# A nanobody against a bacterial LysR family transcriptional regulator

Target sequence: MSARKTSVKSTAAQCRVRGQVWIEGPHGALLGNGRVELLEQVRAEGSITAAARAMGMSYRHAWELIDSMNRQPDGPLVLKSAGGRGGGGAHLTPAGERAIAVFHELNTAFQEFVDQRTQMLSLTPDTNREVEK

Starting nanobody, numbered sequentially along its chain: QVQLVESGGGLVQAGGSLRLSCAASGITFSFYDMAWYRQDPGKQRALVARIEYHGATYYDDSVKGRFTISRDNAKNTVHLQMNSLKPEDTAVYYCNAYSQWRNEEYWGQGTQVTVSS

Folding the sequences together gives this model.
């Protein structure tokens, strides 16, 4: 059920530019919105299991995404916390922290561009006068 | 079911202030970018301000320095502090939630802001 069934025009369609950006590596997608959010959840939760649960994905899928990211030339982004304070957990490497920062900077700039193009969007000319052509 | 409930709109004199609030339920709030849009009669909704899930903010040029967007993930709320209001700020303001990775978007029902001369 929606927040409230609004009258006719409050949910009217609007024209907007939309888009998403991702970074490709040698083996396809390296970083994107979902993968970066998974890295952030690993940082916040301290484990791959908890991160997967927070995102509503299976542990196997989360592990496959992390493994894919870890096989990149810049070294692993996530390591198991062997011998660390949590024991049996996971944490980001410095490369993982840099990956998140790089993607955020890219995506924020991209979404600003998308917003600017939406503000400039003109799908029909002004027909106020007569141009009923 | 997802709900976005705006509050804080109303009538105010030019130069005054209002604080809009939007309470979200039915989503994992920390995954969503939150935004305020405005709609003038006969026009499409236009972005006023956005705060991304990780905290980055964006403002339309017409409101920079006067409006501030903020979020409280513990309370699942987003706010728009509107200072130095002008008659041209008069519009219906809508709360918006968008998750880029889930590709999910939700809208509130809107709250009227009216700024009189």
């Amino acid at each position: 059920m929606s927040a409230r069934k609004t009258s006719v025009k409050s949910t009217a369609a609007q024209c907007r530019v939309r888009g998403q950006v991702w970074i490709e590596g040698p083996h396809g997608a390296l970083l994107g919105n979902g993968r970066v959010e998974l890295l952030e959840q690993v940082r916040a939760e301290g484990s791959i299991t908890a991160a997967a649960r927070a995102m509503g994905m299976s542990y196997r899928h989360a592990w496959e995404l992390i493994d894919s990211m870890n096989r990149q030339p810049d070294g692993p982004l996530v390591l198991k916390s062997a011998g660390g304070r949590g024991g049996g957990g996971a944490h980001l490497t410095p490369a993982g922290e840099r990956a998140i920062a790089v993607f955020h900077e890219l995506n924020t700039a991209f979404q600003e561009f998308v917003d600017q193009r939406t503000q400039m969007l003109s799908l029909t000319p002004d027909t106020n006068r007569e141009v009923e052509k | 079911q997802v709900q976005l409930v705006e509050s804080g709109g109303g009538l105010v004199q030019a130069g005054g202030s209002l604080r809009l609030s939007c309470a979200a339920s039915g989503i994992t709030f920390s995954f969503y970018d939150m935004a305020w849009y405005r709609q003038d009669p006969g026009k499409q909704r236009a972005l006023v301000a956005r705060i991304e899930y990780h905290g980055a903010t964006y403002y339309d040029d017409s409101v920079k320095g006067r409006f501030t967007i903020s979020r409280d993930n513990a309370k699942n709320t987003v706010h728009l502090q509107m200072n130095s209001l002008k008659p041209e700020d008069t519009a219906v303001y809508y709360c918006n939630a968008y998750s880029q990775w889930r590709n999910e978007e939700y809208w509130g029902q809107g709250t009227q802001v009216t700024v009189s001369s």

All structures and effects on binding described here come from computation, not from experiment.

## W101H

Is binding better after W101H, or not?

Prediction: Better, yes, and by a large margin. In CDR3, W101 lies against target N33, G34, M55 and M57. The smaller histidine keeps N33 and G34 and trades the methionines for E37. Next door, binder R102 exchanges a hydrogen bond to the target's M55 backbone for a salt bridge with E37. A compact polar ring may let the loop settle closer to this acidic residue. This mutant becomes the reference.

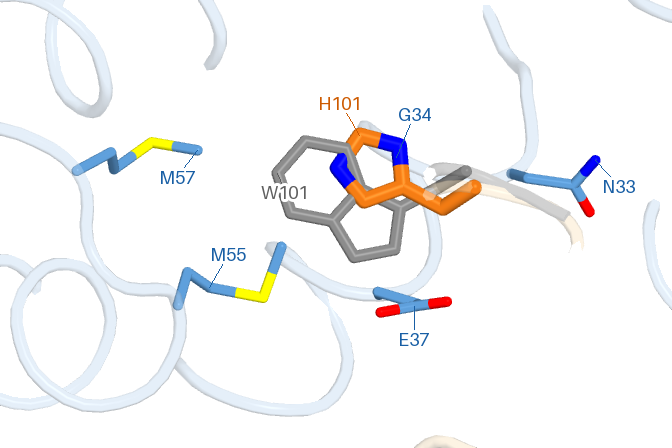
W101H with target N33, G34, E37, M55 and M57, showing the old side chain in gray, the new one in orange and target residues in blue. Only one of the repeated predictions is pictured each time, with dashes for its possible hydrogen bonds; a bond that most other predictions lack is treated as absent in the text.

## E105R

Is the interaction with the target likely to be reinforced by E105R?

Prediction: No, likely undermined severely. E105 in CDR3 forms salt bridges with target R16 and R18, and the mutant has no reliable modelled pose. Reversing the charge probably turns attraction into repulsion.

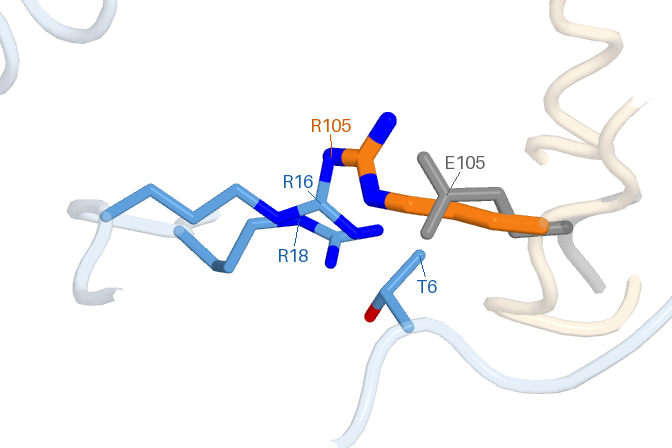
E105R overlaid on the reference pose, with target T6, R16 and R18.

## R102S

Does binding to the target get worse or better with R102S?

Prediction: Much worse, most likely. R102 in CDR3 pairs with target E37, whereas the serine mutant cannot be placed on the target with confidence. Serine is short and neutral, so the missing salt bridge is a plausible cause.

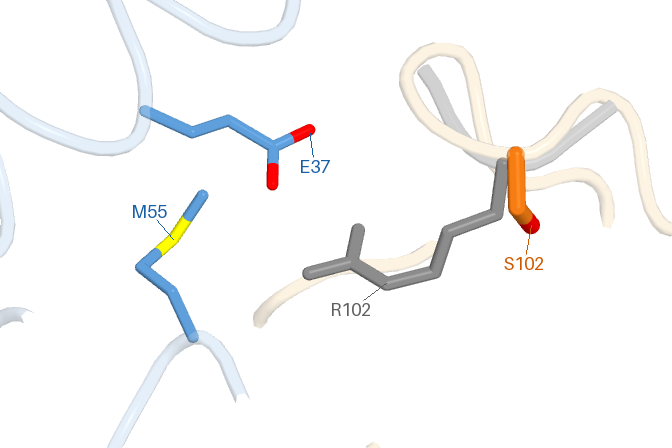
R102S overlaid on the reference pose, with target E37 and M55.

## R50G

Does R50G do anything to binding at all?

Prediction: Yes, it weakens it greatly. R50 in CDR2 makes a salt bridge with target D115. With glycine, no dependable complex emerges. Removing the side chain eliminates that charge pairing and may also loosen the binder's backbone.

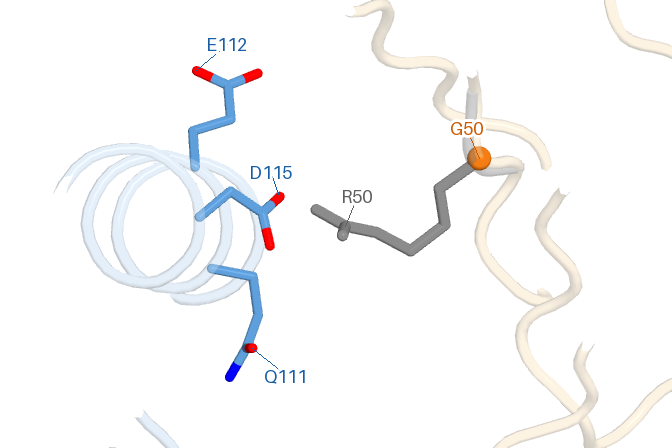
R50G overlaid on the reference pose, with target Q111, E112 and D115.

## Y53W

Is binding better after Y53W, or not?

Prediction: Not better, but far worse. Y53 in CDR2 rests on target E40 and hydrogen bonds to both E40 and H104. The mutant's position on the target is uncertain. Tryptophan is still aromatic, but it is bulkier and lacks the hydroxyl, so it probably cannot reproduce this fit.

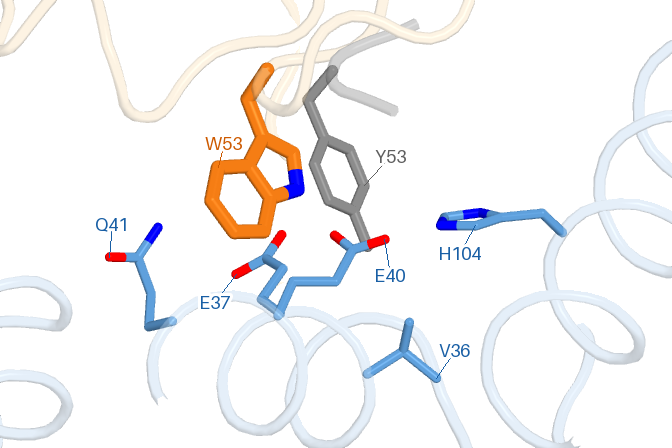
Y53W with target V36, E37, E40, Q41 and H104.

## H101D

Is H101D likely to reinforce the interaction with the target?

Prediction: No, it likely undermines it badly. H101 in CDR3 sits against target N33, G34 and E37, and aspartate leaves no convincing pose. It offers no ring for packing and would put a negative charge near E37. Of the residues tried here, histidine seems to balance size and polarity best.

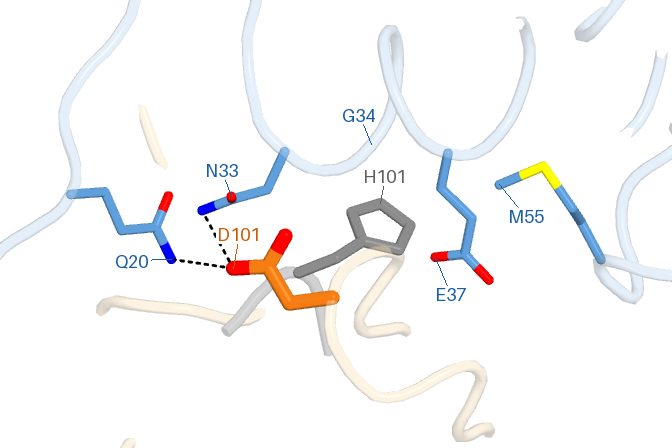
H101D with target Q20, N33, G34, E37 and M55.

## Y53N

Can you tell whether binding gets worse or better with Y53N?

Prediction: Far worse, most likely. Unlike tyrosine, asparagine makes no lasting contact with target E40, H104 or any other residue. The pose moves, and although binder H101 gains a hydrogen bond to target E37, binder Q100 loses its bonds to target Q20 and N107 and its packing on Q111. Together with Y53W, this suggests that the site needs tyrosine's particular reach and hydroxyl.

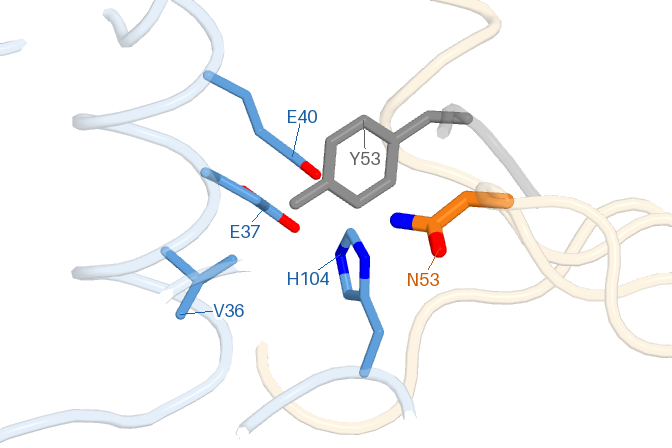
Y53N with target V36, E37, E40 and H104.

## F31M

Does F31M do anything to binding?

Prediction: Yes, it weakens it. F31 in CDR1 lies against target Q41 and A54. Methionine keeps both and adds M55, while binder Y53 gains packing on target E37. These contacts do not explain the decline, though a rigid ring may suit this surface better than a flexible chain.

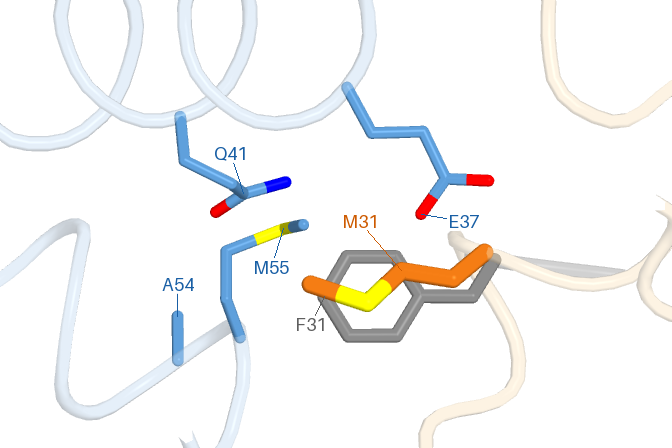
F31M with target E37, Q41, A54 and M55.

## S99D

Is binding better after S99D, or not?

Prediction: Not better. It is much worse. S99 in CDR3 only grazes target E37, yet the aspartate mutant finds no trustworthy binding position. As with H101D, a negative charge near E37 is the likely problem, and it might also compete for binder R102.

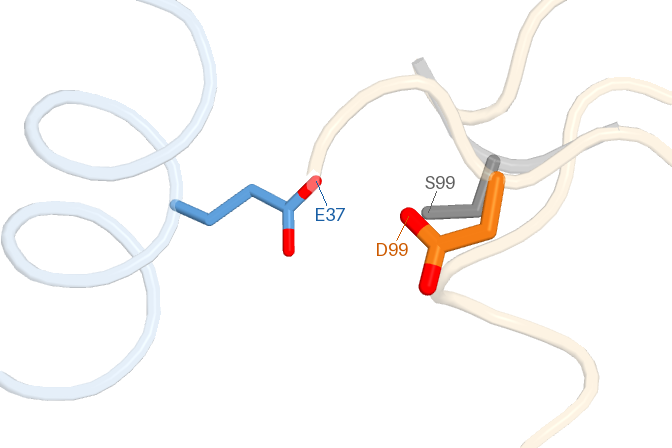
S99D overlaid on the reference pose, with target E37.

## R50S

Is the interaction with the target likely to be reinforced by R50S?

Prediction: No, likely undermined to a large degree. The salt bridge from R50 to target D115 is unavailable to serine, and the complex is again poorly defined. Since serine and glycine both fare badly, the loss of arginine's length and charge is a better explanation than glycine's flexibility.

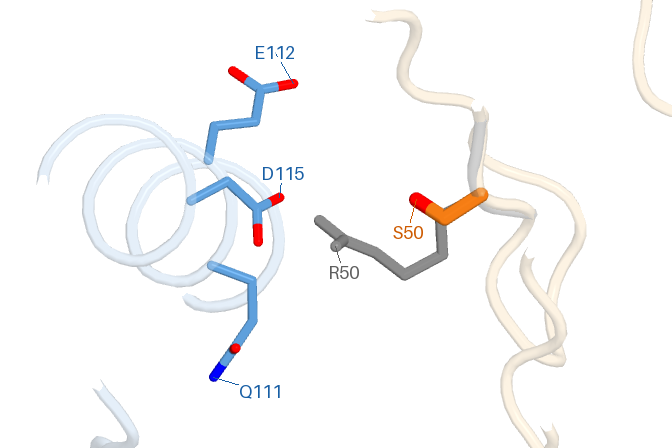
R50S overlaid on the reference pose, with target Q111, E112 and D115.

## A56P

Does binding get worse or better with the A56P mutant?

Prediction: Worse, most likely. A56 in CDR2 just brushes target T108, and proline packs against it more fully. That added contact does not account for the result. Proline restricts the backbone and removes an amide hydrogen, which may disturb the loop.

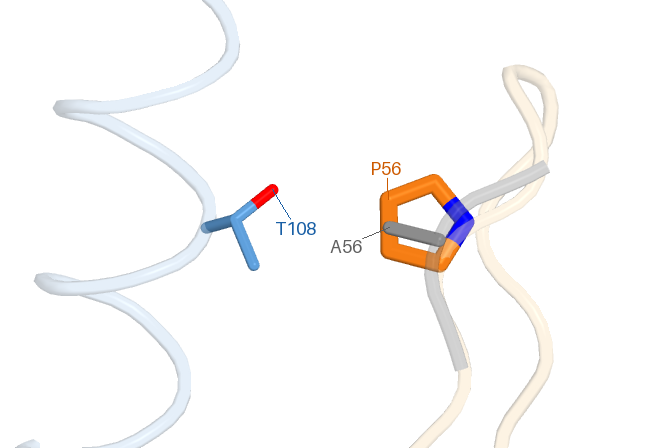
A56P with target T108.

## H54T

Does H54T affect binding at all?

Prediction: Yes, it weakens it sharply. Both histidine and threonine at this CDR2 position touch target H104, but the pose changes. Binder Y53 now packs on H104 instead of hydrogen bonding to it, and framework Q44 loses its bond to the target's C15 backbone, although binder Q100 gains packing on target N33. The histidine ring may help hold its neighbour in bonding position.

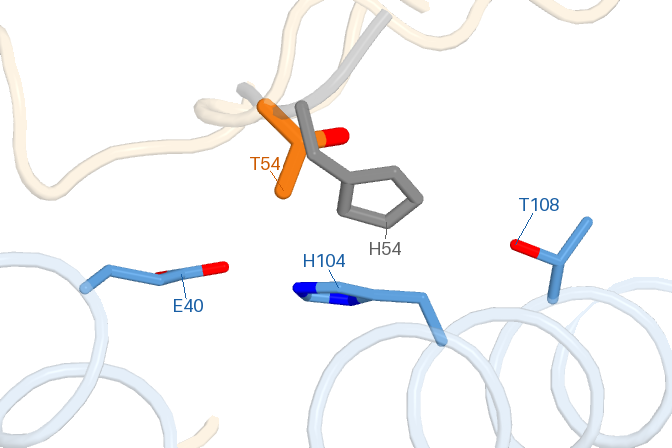
H54T with target E40, H104 and T108.

## Y98R

Is binding better after Y98R, or not?

Prediction: No, it is far worse. Y98 in CDR3 packs on target R18 and hydrogen bonds to it, while the mutant yields no credible pose. An aromatic ring is a good partner for arginine's flat, charged end, and another arginine would probably be repelled.

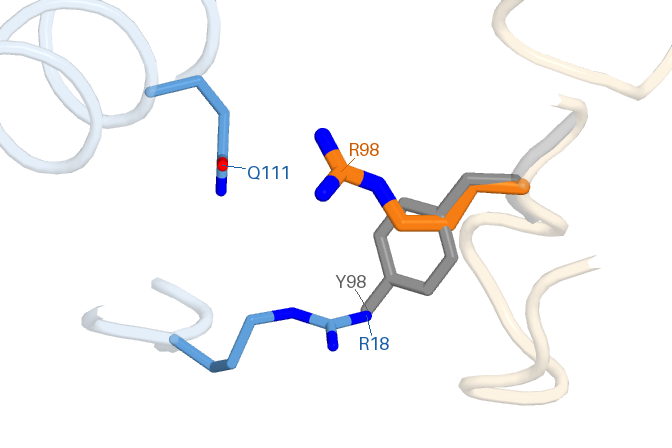
Y98R overlaid on the reference pose, with target R18 and Q111.

## E52M

Is the interaction with the target likely to be reinforced by E52M?

Prediction: Yes, likely reinforced. E52 in CDR2 touches target T108 and hydrogen bonds to it. Methionine gives up the bond but packs on both T108 and Q111. As the pose adjusts, binder H54 gains a hydrogen bond to T108, and binder Y58 gains packing on T108 and a bond to the Q111 backbone. Binder F31 leaves target A54, and binder Q44 loses its bond to target C15.

A neutral, flexible side chain may fit more comfortably against this helix, which carries the acidic E112 and D115. The substitution is kept, and the reference now has both W101H and E52M.

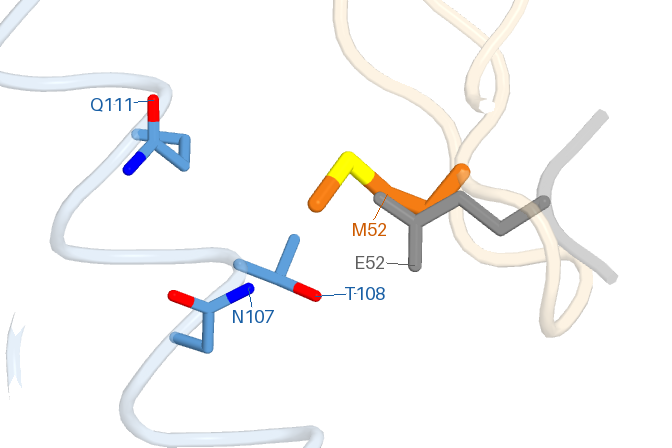
E52M with target N107, T108 and Q111.

## Y58W

Can you tell whether Y58W makes binding worse or better?

Prediction: Much worse, most likely. Y58 in CDR2 lies along target T108, Q111, E112 and D115, with hydrogen bonds to D115 and the Q111 backbone. Tryptophan loses these bonds and, in a shifted pose, touches E112, D115 and Q119. Binder F31 regains target A54, but the larger ring apparently cannot replace tyrosine's combination of packing and hydrogen bonding.

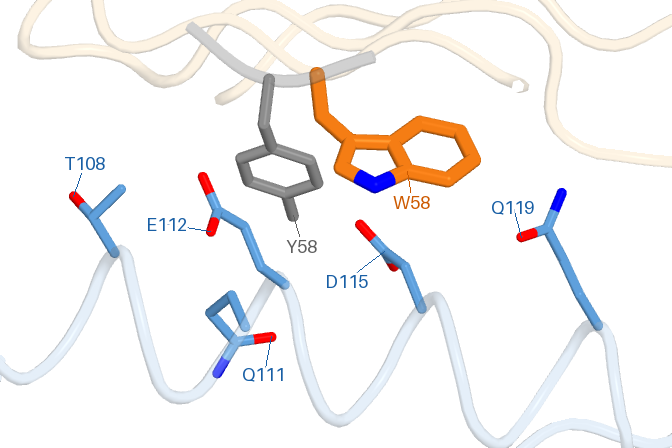
Y58W with target T108, Q111, E112, D115 and Q119.

## Y106D

Does Y106D do anything to binding at all?

Prediction: Yes, it weakens it greatly. Neither residue at this CDR3 position keeps a stable contact with the target. Nevertheless, the binder moves. Its F31 gains target E37, while its Y58 loses packing on target T108 and hydrogen bonds to Q111 and D115. The effect seems indirect, perhaps because Y106 supports the shape of CDR3.

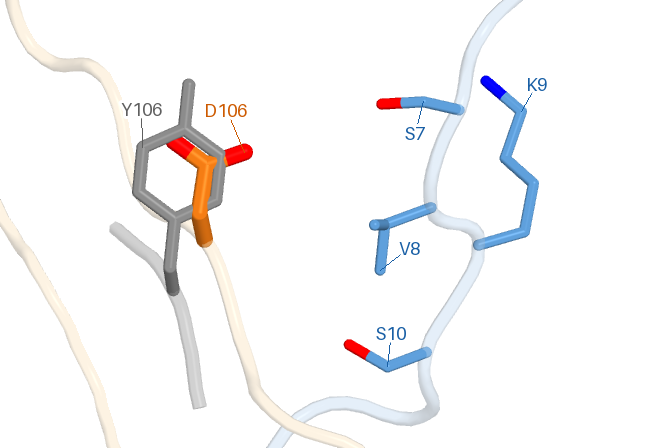
Y106D with target S7, V8, K9 and S10.

## The resulting design

The best design overall carries W101H and E52M. It is predicted to bind far better than the starting nanobody, and its interface is modelled with confidence.

Final sequence: QVQLVESGGGLVQAGGSLRLSCAASGITFSFYDMAWYRQDPGKQRALVARIMYHGATYYDDSVKGRFTISRDNAKNTVHLQMNSLKPEDTAVYYCNAYSQHRNEEYWGQGTQVTVSS

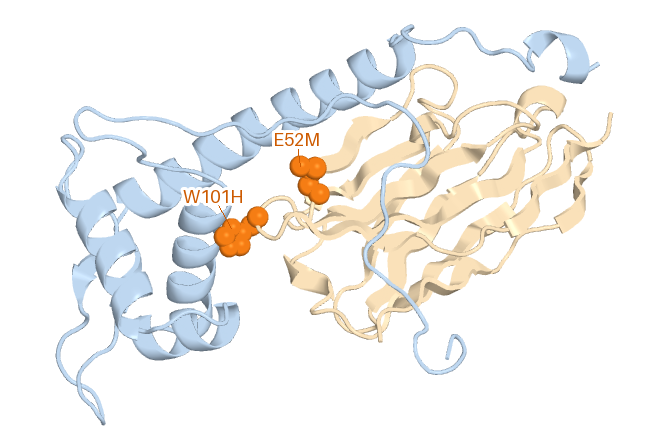
The whole final complex, with the target in pale blue, the binder in pale orange and the side chains that differ from the start as orange spheres.

## What this target wants from a binder

The predictions favor complementary charges: binder R50 opposite target D115, binder R102 opposite E37, and binder E105 opposite R16. The neighbouring target residue R18 is well served by the aromatic ring of binder Y98.

In CDR2, they favor tyrosine at 53 for hydrogen bonds to target E40 and H104, and at 58 for packing and bonding along the helix from T108 to D115. Methionine at 52 packs on target T108 and Q111, while histidine at 54 meets H104 and T108. In CDR3, a compact histidine at 101 suits target N33 and G34. Binder Q100 also bonds to target Q20, N107 and Q111, though no substitution tests its importance.

The predictions argue against shortening the arginines at 50 and 102, adding negative charge at 99 or 101 near target E37, and adding positive charge at 98 or 105 near target R16 and R18. They also disfavor tryptophan in place of the CDR2 tyrosines, asparagine at 53, threonine at 54 and proline at 56. Finally, they favor keeping binder F31 and Y106, even though methionine at 31 touches more of the target and Y106 makes no lasting contact with it.